Student: The target is a DUF4258 domain-containing protein from Planctomycetota.

Target sequence: MNLHDALIDWDEPDDENSNTGHIAEHGLTPDEVESALFDGDTTFDVSDSSGRPIAFGKTVTGRFIAIVFEVLNIADPLIVRPITAYEVSEPRK

Starting antibody Fv, numbered sequentially along each chain: VH: QVQLQESGAEVMKPGASVKISCKATGYTSRSSSMEWVKQRPGHGLEWIGEINLKNGNTYYNEKFKGKATFTADTSSNTAYMQLSSLTSEDSAVYYCARMSFINAYWGQGTTLTVSS VL: DIELTQSPATLSVTPGDSVSLSCRASQSISRMFHWYQQKSHESPRLLIKYATSLQSGIPSRFSGSGSGTDFTLSINSVETEDFGMYFCQQFLARPWTFGGGTKLEIK

Structure prediction before any mutation:
């Protein structure tokens, strides 16, 4: 199950409380977040604190991250808005 | 449009093995997971597991570990499922599918009959 | 595993009736949920995606509602082409799971 060529809704970098700013506080870029969202091995859960969907995936830069997001549009194209993202420990296999 | 073509119906004896193929054609996404689903009358739909067609990673429903084995040929966009040690409980229609938040594409189904 | 419980198992109706099908999840799955239709001898067909969104090409008499644990598929004025099986599916966590199905049949 995947996000299948979703369009990602990013705020302008200059916007106060931008989602680009929130991920940058965790040392992440939009490209890294997108690479993890589209990865075929990415898994999903529901955020304990917000009830929003959360994705767990590996970036092309080799980081394992959690991404809290919302689905803005279900039509084709799918539109997804990242809320925040941060590096987490990869589960042991 | 994604199209999934499965191999033909199979009639097998108990204890045998069978390999079902699923070829994907049409456009490809950034994600290439293929799902496998079992359908028996009275038991509904059961997810067997998935394989990533690009890297070969597999995930199995615990119920089907040891029963099903997934492989893929990434150059031909073809997934395979082998079922081993067949019993009458394995008689079912088997689907390959590609699923996302907004789409689901299903193969036509492969009917497996296990009969002595 | 996340269990999906569909009810009723069978609905016998006359064309023109309006009906509702229920699916309940064993834990919150947010809107990570699809409805499928399956007619005899056919593959499943996506009806309602992400709990509430009508799939392209599906008649507007179909609608979905719910989030969390309780989900409903509604058919307003059933037509003869609607008879068949209806399945719910969750896609929050592996293993992906389906409901047991509801058979919609002519009375």
């Amino acid at each position: 199950m995947n996000l299948h060529d979703a369009l990602i809704d990013w705020d302008e970098p200059d916007d106060e409380n931008s989602n680009t700013g929130h991920i940058a506080e965790h040392g992440l870029t939009p490209d890294e977040v997108e690479s993890a969202l589209f990865d075929g091995d990415t898994t999903f859960d529901v955020s304990d604190s917000s009830g929003r969907p959360i994705a767990f995936g590996k970036t092309v830069t080799g980081r394992f991250i959690a991404i809290v997001f919302e689905v803005l549009n279900i039509a084709d194209p799918l539109i997804v808005r990242p809320i925040t993202a941060y590096e987490v420990s990869e589960p042991r296999k | 449009q994604v199209q999934l073509q499965e191999s033909g119906a199979e009639v097998m004896k108990p204890g045998a093995s069978v390999k079902i193929s699923c070829k994907a054609t049409g456009y490809t996404s950034r994600s290439s997971s293929m799902e496998w689903v079992k359908q028996r009358p009275g038991h509904g739909l059961e997810w067997i597991g998935e394989i990533n067609l690009k890297n070969g990673n597999t995930y199995y429903n615990e119920k089907f570990k040891g029963k099903a084995t997934f492989t893929a040929d990434t150059s031909s966009n073809t997934a395979y499922m082998q079922l081993s040690s067949l019993t009458s409980e394995d008689s079912a229609v088997y689907y390959c599918a590609r699923m996302s938040f907004i789409n689901a594409y299903w193969g036509q189904g492969t009917t497996l009959t296990v009969s002595s | 595993d996340i269990e999906l419980t569909q009810s009723p198992a069978t609905l016998s109706v006359t064309p023109g009736d309006s009906v509702s099908l229920s699916c309940r999840a064993s834990q919150s799955i947010s809107r990570m949920f699809h409805w499928y239709q399956q007619k005899s001898h056919e593959s499943p067909r996506l009806l309602i995606k992400y709990a509430t969104s009508l799939q392209s090409g599906i008649p507007s008499r179909f609608s979905g509602s719910g989030s969390g644990t309780d989900f409903t598929l509604s058919i307003n004025s059933v037509e003869t082409e609607d008879f068949g099986m209806y399945f719910c599916q969750q896609f929050l966590a592996r293993p992906w799971t389906f409901g047991g199905g509801t058979k919609l049949e002519i009375k």

All the structures and binding outcomes here are a model's predictions, not measurements.

The first round is heavy-chain F101M, in CDR-H3, where Phe101 packs against the target's Met1, Asn2, Leu3, Phe44 and Phe69. Would you label it a gain, a loss or neutral for binding?

Tutor: A predicted loss, and the variant cannot be placed confidently on the target. A flexible methionine probably fills this largely hydrophobic patch less well than a broad, rigid ring. The starting design remains the incumbent, our best so far.

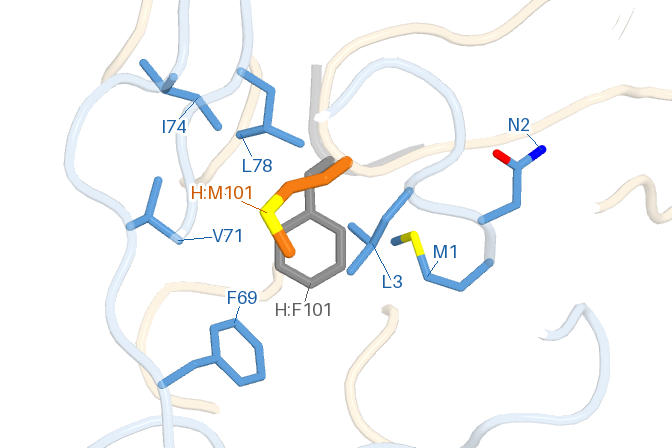
Heavy-chain F101M near Met1, Leu3 and Phe69, with the old side chain gray, the new one orange and target residues blue. Dashes in these pictures mark polar contacts in a single prediction; the text follows the consensus of the predictions, so the two can differ.

Student: Light-chain Met32, in CDR-L1, rests against the target's Phe44. Tell me if M32L compromises binding.

Tutor: Yes, predicted binding suffers, and no reliable pose emerges. Leucine is also hydrophobic, so its branched shape may be what fits less well.

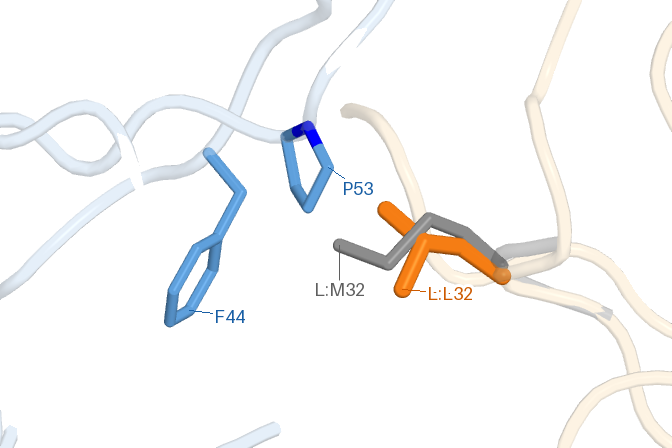
Light-chain M32L laid onto the incumbent's pose, beside target Phe44 and Pro53.

Student: Heavy-chain Asn55, in CDR-H2, hydrogen-bonds to the target's Asp41. Is N55F an upgrade?

Tutor: No, a predicted downgrade, with an uncertain pose. Phenylalanine cannot donate that hydrogen bond and would put a nonpolar ring beside a carboxylate, which likely explains the drop.

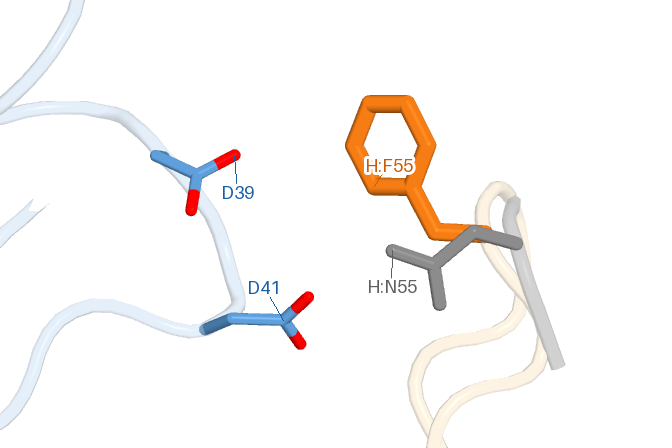
Heavy-chain N55F laid onto the incumbent's pose, near target Asp39 and Asp41.

Student: Next come light-chain S28N, F91M and R94H together. Ser28 in CDR-L1 grazes the target's Val46. In CDR-L3, Phe91 packs on Met1, while Arg94 brushes Gly40, Thr42 and Thr43. Gain, loss or neutral?

Tutor: A loss in the model, with no dependable pose. Phe91 had the firmest contact, so its replacement is a suspect, but this round cannot separate the mutations.

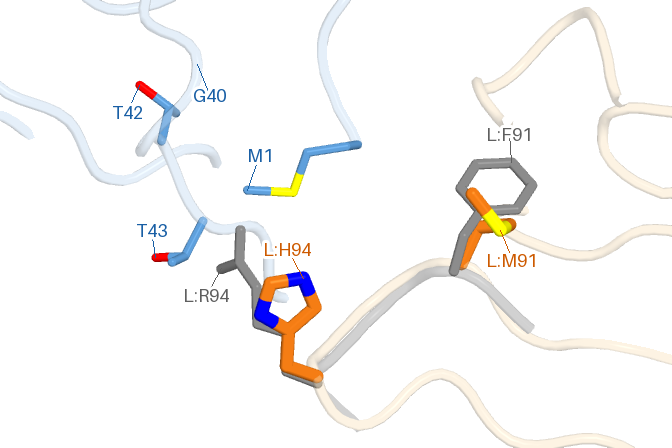
Light-chain R94H and F91M, with target Met1, Gly40, Thr42 and Thr43.

Student: Light-chain Leu92, also in CDR-L3, lies against the target's Phe44, Asp45 and Val46. Does L92P compromise binding?

Tutor: Yes, binding is expected to weaken, and the placement is doubtful. Proline has less reach and restricts the backbone, and either could spoil the fit along this target strand.

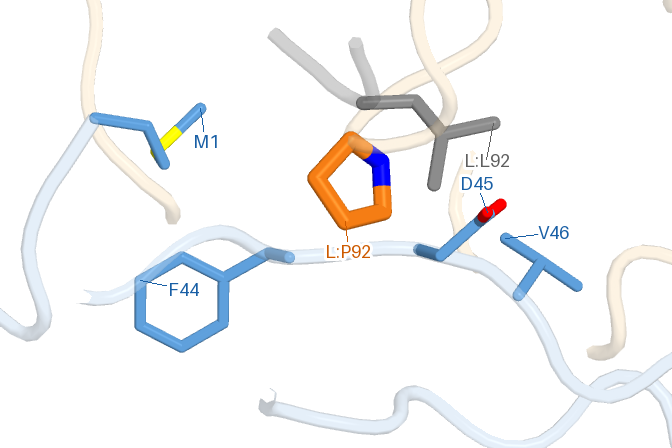
Light-chain L92P beside target Phe44, Asp45 and Val46.

Student: Light-chain Trp96, in the same loop, packs on the target's Met1. Is W96Y an upgrade?

Tutor: Yes, a predicted upgrade, and it becomes the incumbent. Tyr96 still packs on Met1, and light-chain Met32 gains contact with the target's Pro53. Perhaps the smaller ring lets the target's N-terminus settle in while keeping an aromatic face against it.

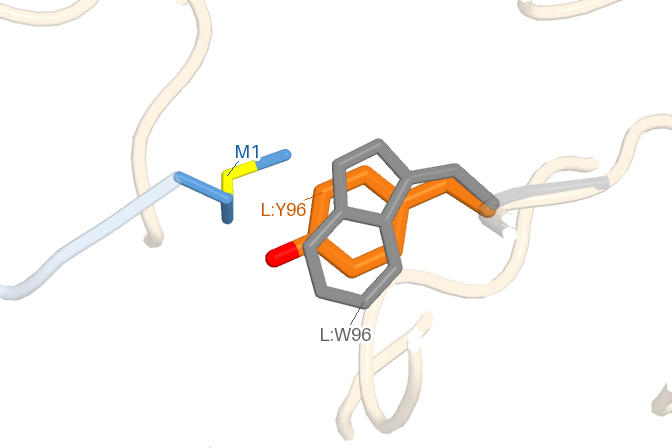
Light-chain W96Y beside target Met1.

Student: Light-chain Phe91 is another ring against the target's Met1. How would you label F91T?

Tutor: A large predicted loss, leaving no trustworthy pose. Threonine is short and polar, so it probably leaves Met1 poorly covered. That fits the earlier suspicion that this position needs its ring.

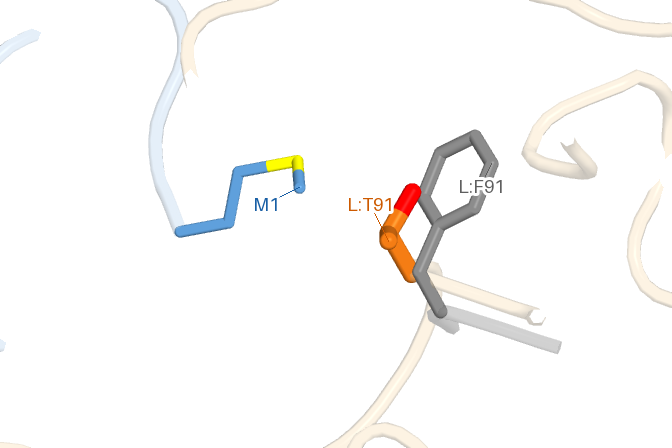
Light-chain F91T beside target Met1.

Student: Heavy-chain Ser33, in CDR-H1, only skims the target's Asn2 and Gly40. Tell me if S33N compromises binding.

Tutor: It doesn't; it greatly strengthens predicted binding, so it joins Tyr96 in the incumbent. Asn33 packs against Gly40 and hydrogen-bonds to its backbone. Glycine leaves its backbone accessible, and the longer amide apparently spans a gap that serine could not.

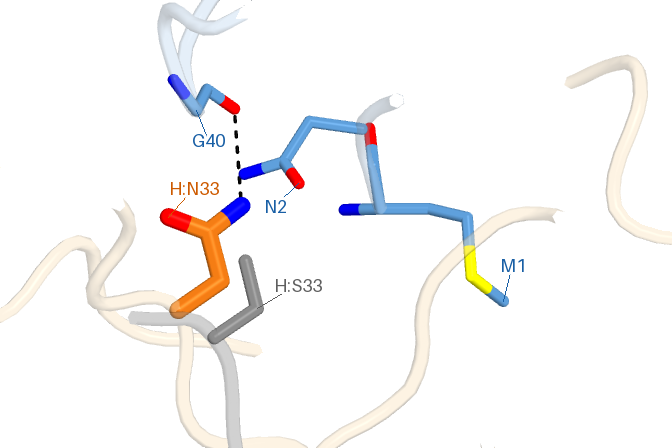
Heavy-chain S33N with target Met1, Asn2 and Gly40.

Student: Light-chain Tyr50, in CDR-L2, leans on the target's Val71. Is Y50N an upgrade?

Tutor: No, a steep downgrade in the prediction, and the pose is unresolved. Valine offers a small amide no side-chain hydrogen bond, so losing the ring probably costs packing with nothing in return.

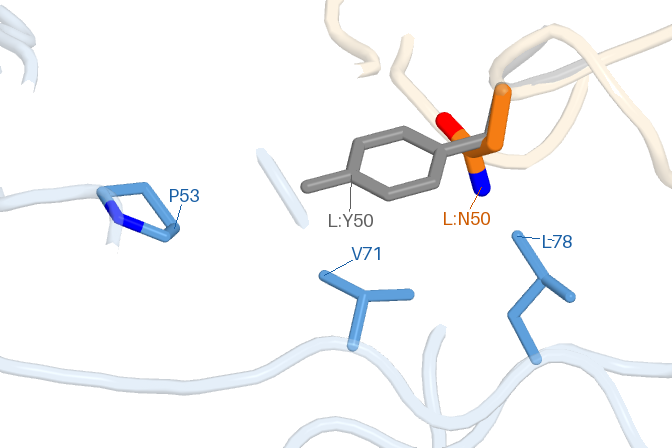
Light-chain Y50N laid onto the incumbent's pose, near target Pro53, Val71 and Leu78.

Student: Heavy-chain Ser32, in CDR-H1, has no consistent contact with the target. Is S32Y a gain, a loss or neutral?

Tutor: A large computed loss. Tyr32 merely brushes the target's Asn2. Heavy-chain Arg30 picks up packing on Asp5, but heavy-chain Tyr59 loses its hydrogen bond and packing with Asp41. The added bulk may shift the binder away from that aspartate.

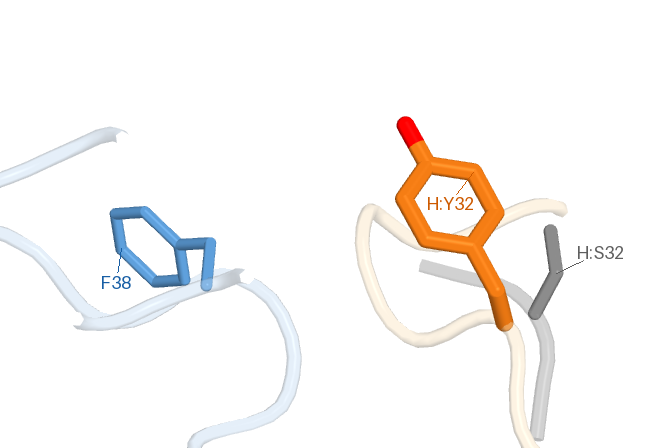
Heavy-chain S32Y near target Phe38.

Student: Now heavy-chain Y27F, S29D and F101W together. In CDR-H1, Tyr27 grazes the target's His4 and Asp5, and Ser29 touches nothing steadily. Phe101 packs on Asn2, Leu3, Phe44 and Phe69, with a backbone-to-backbone hydrogen bond to Asn2. Does this set compromise binding?

Tutor: It doesn't; predicted binding improves, and all three enter the incumbent. Phe27 and Asp29 make no steady target contact. Trp101 keeps the Asn2 backbone bond, packs on Met1, Leu3, Phe44, Pro53 and Phe69, and hydrogen-bonds to Met1's backbone. Meanwhile, heavy-chain Ser31 and Glu50 lose their hydrogen bonds to Asn2 and Met1 respectively, and light-chain Met32 leaves Phe44. Tryptophan's wider ring and NH donor are a plausible explanation, but no mutation is isolated here.

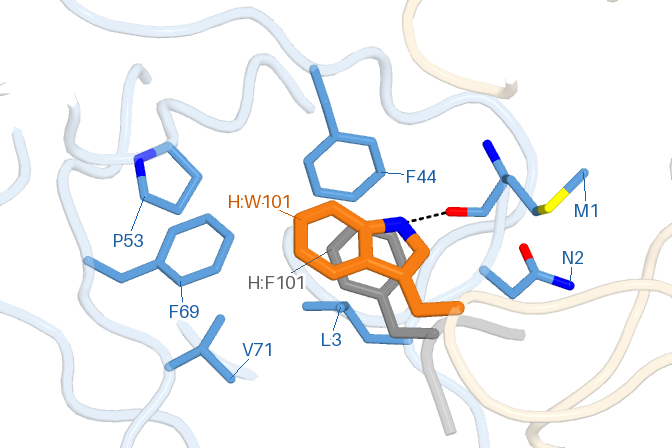
Heavy-chain F101W among target Met1, Asn2, Leu3, Phe44, Pro53 and Phe69.

Student: In this incumbent, heavy-chain Ser32 lightly touches the target's Asn2 and Gly40. Is S32Y an upgrade here?

Tutor: No, a predicted downgrade, though milder than before. Tyr32 only skims Asn2, and the contacts offer no clear cause. Both attempts suggest that a large ring is a poor fit here.

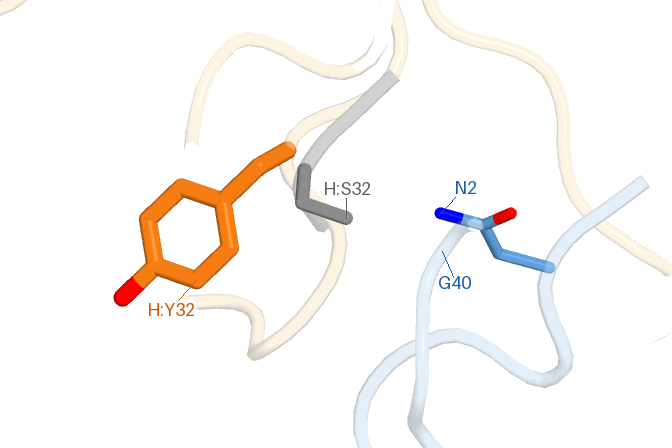
Heavy-chain S32Y near target Asn2 and Gly40.

Student: Heavy-chain Met99, in CDR-H3, packs against the target's Met1. What label does M99F get?

Tutor: A large loss by the model's estimate, with no convincing pose. Binder rings already surround Met1, so the remaining space may admit a pliable chain but not another ring.

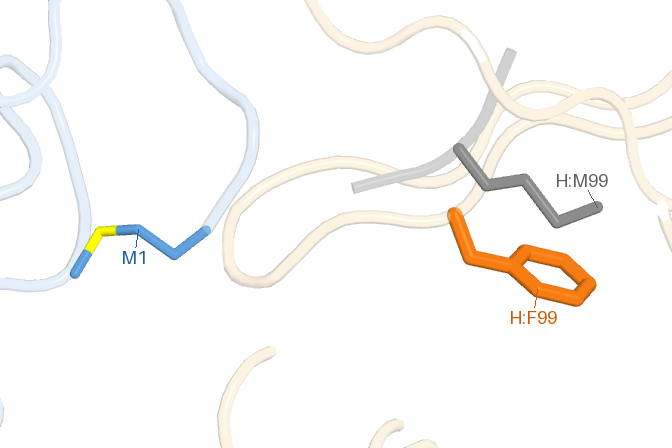
Heavy-chain M99F beside target Met1.

Student: Light-chain Met32 now just brushes the target's Val46 and Pro53. Tell me if M32F compromises binding.

Tutor: Yes, it is predicted to. Phe32 packs on Pro53, but heavy-chain Trp101 loses its packing on Met1, so the new contact may come at the expense of a more valuable one. With leucine also faring worse, methionine's slim, adaptable shape seems to matter.

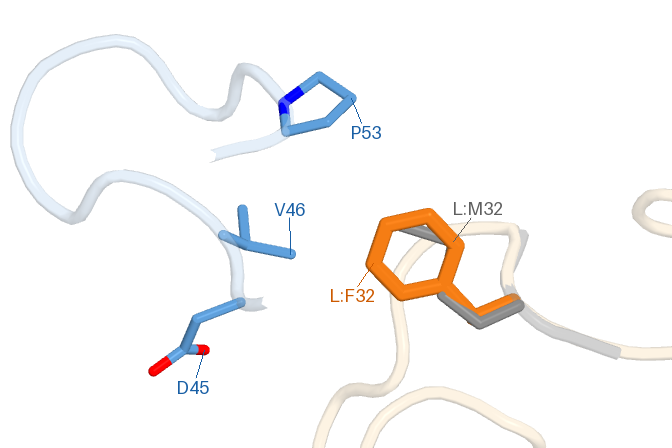
Light-chain M32F near target Asp45, Val46 and Pro53.

Student: Light-chain Ser53, in CDR-L2, sits against the target's Ile74. Is S53A an upgrade?

Tutor: No, more of a predicted sidegrade, so the incumbent keeps serine. Ala53 packs on Ile74 too, suggesting that the hydroxyl adds little against this nonpolar side chain.

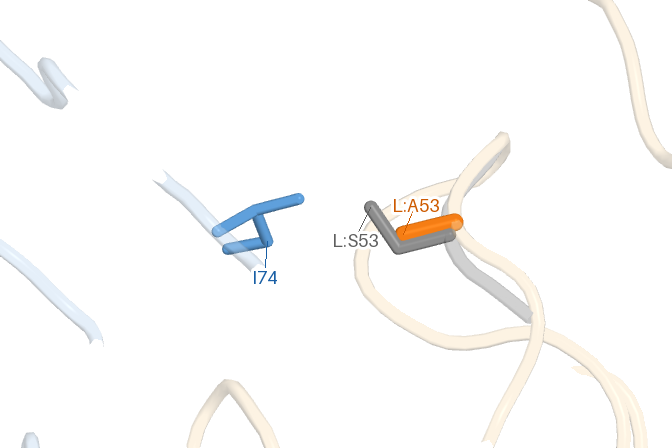
Light-chain S53A beside target Ile74.

Student: Heavy-chain Arg30, in CDR-H1, makes glancing contact with the target's Asn2 and Phe38. Is R30S a gain, a loss or neutral?

Tutor: Neutral in the prediction, and it isn't kept. Ser30 has no steady target contact. In the heavy chain, Ser100 trades packing on the target's His4 for a hydrogen bond to Asp5, Asn103 also bonds to Asp5, and Ile102 packs against it. The arginine seems dispensable, and the rearrangement brings no clear benefit.

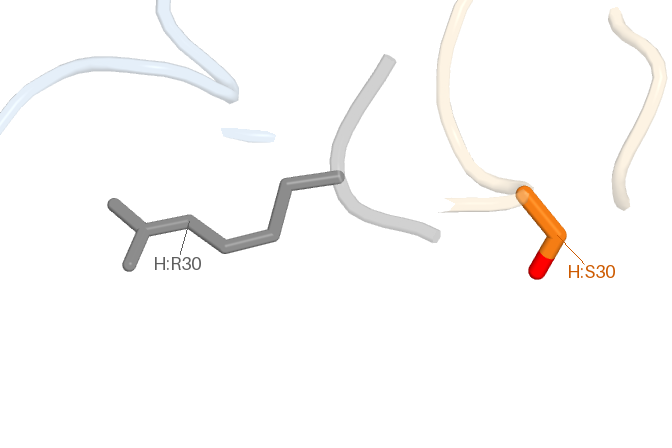
Heavy-chain R30S with the earlier binder laid onto the new pose, and no target residue close enough to draw.

Student: Back at heavy-chain Met99, which packs on the target's Met1, does M99W compromise binding?

Tutor: Yes, severely in the model, and the variant finds no reliable placement. Tryptophan is bulkier still than phenylalanine, which supports the inference that space here is tight.

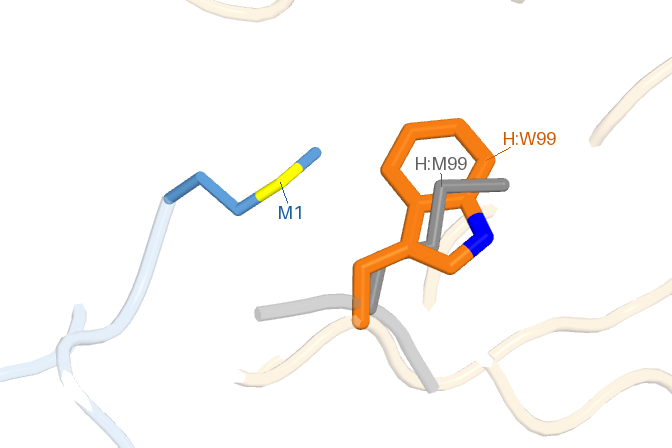
Heavy-chain M99W laid onto the incumbent's pose, beside target Met1.

Student: Consider heavy-chain F27Y and W101F with light-chain S53A. Phe27 has no steady contact, and Ser53 touches the target's Ile74. Trp101 packs on Met1, Leu3, Phe44, Pro53 and Phe69 and bonds to the backbones of Met1 and Asn2. Is the combination an upgrade?

Tutor: No, a predicted downgrade. Tyr27 makes no steady contact, and Ala53 still touches Ile74. Phe101 keeps the Asn2 backbone bond and packs on Asn2, Leu3, Phe44 and Phe69, but lacks the Met1 and Pro53 contacts. Heavy-chain Glu50 regains its bond to Met1, and light-chain Met32 and Leu92 pack on Phe44, apparently without making up the difference. Since S53A alone is neutral, losing tryptophan is the likeliest cause, though F27Y cannot be excluded.

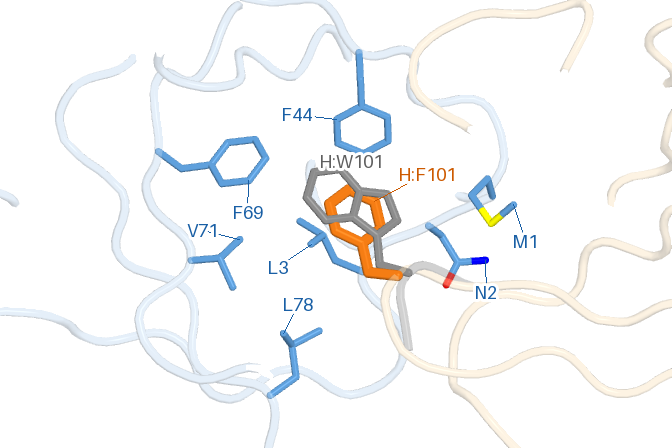
Heavy-chain W101F among target Met1, Asn2, Leu3, Phe44 and Phe69.

Student: Which design is best overall?

Tutor: The incumbent carrying light-chain W96Y and heavy-chain Y27F, S29D, S33N and F101W. It is predicted to bind far better than the start, with a confidently modelled interface.

Final sequence: VH: QVQLQESGAEVMKPGASVKISCKATGFTDRSSNMEWVKQRPGHGLEWIGEINLKNGNTYYNEKFKGKATFTADTSSNTAYMQLSSLTSEDSAVYYCARMSWINAYWGQGTTLTVSS VL: DIELTQSPATLSVTPGDSVSLSCRASQSISRMFHWYQQKSHESPRLLIKYATSLQSGIPSRFSGSGSGTDFTLSINSVETEDFGMYFCQQFLARPYTFGGGTKLEIK

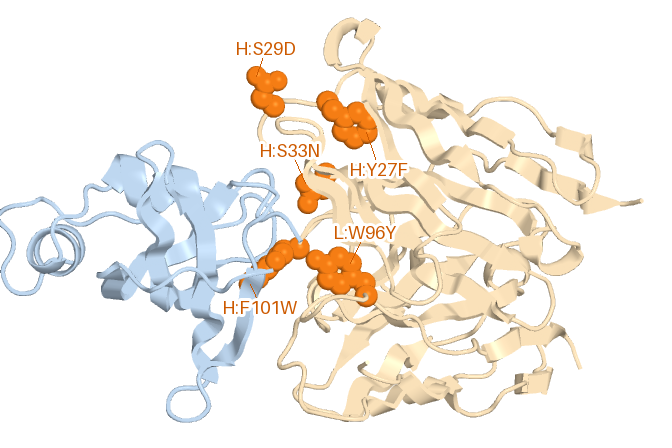
The final complex, with the target pale blue, the binder pale orange and the side chains that differ from the start as orange spheres.

Student: What does this target want from a binder?

Tutor: The predictions favor a close enclosure of the target's Met1: flexible methionine at heavy-chain 99, phenylalanine at light-chain 91, and tyrosine at light-chain 96, which in the final model also bonds to Met1's backbone. Heavy-chain 101 needs a large aromatic, probably best tryptophan, extending over Leu3, Phe44, Pro53 and Phe69.

At the target's Gly40 and Asp41, they favor hydrogen-bond donors. Heavy-chain Asn33 reaches the Gly40 backbone, while heavy-chain Asn52, Asn55, Asn57 and Tyr59 engage Asp41.

Elsewhere they favor nonpolar packing, with light-chain Tyr50 on the target's Val71 and Ile74, heavy-chain Ile102 on Ile74 and Leu78, and light-chain Leu92 along the strand at Asp45. Heavy-chain 30 tolerates serine and light-chain 53 tolerates alanine.

They disfavor rings at heavy-chain 32, 55 and 99, leucine or phenylalanine at light-chain 32, proline at light-chain 92, and small polar replacements for the rings at light-chain 50 and 91.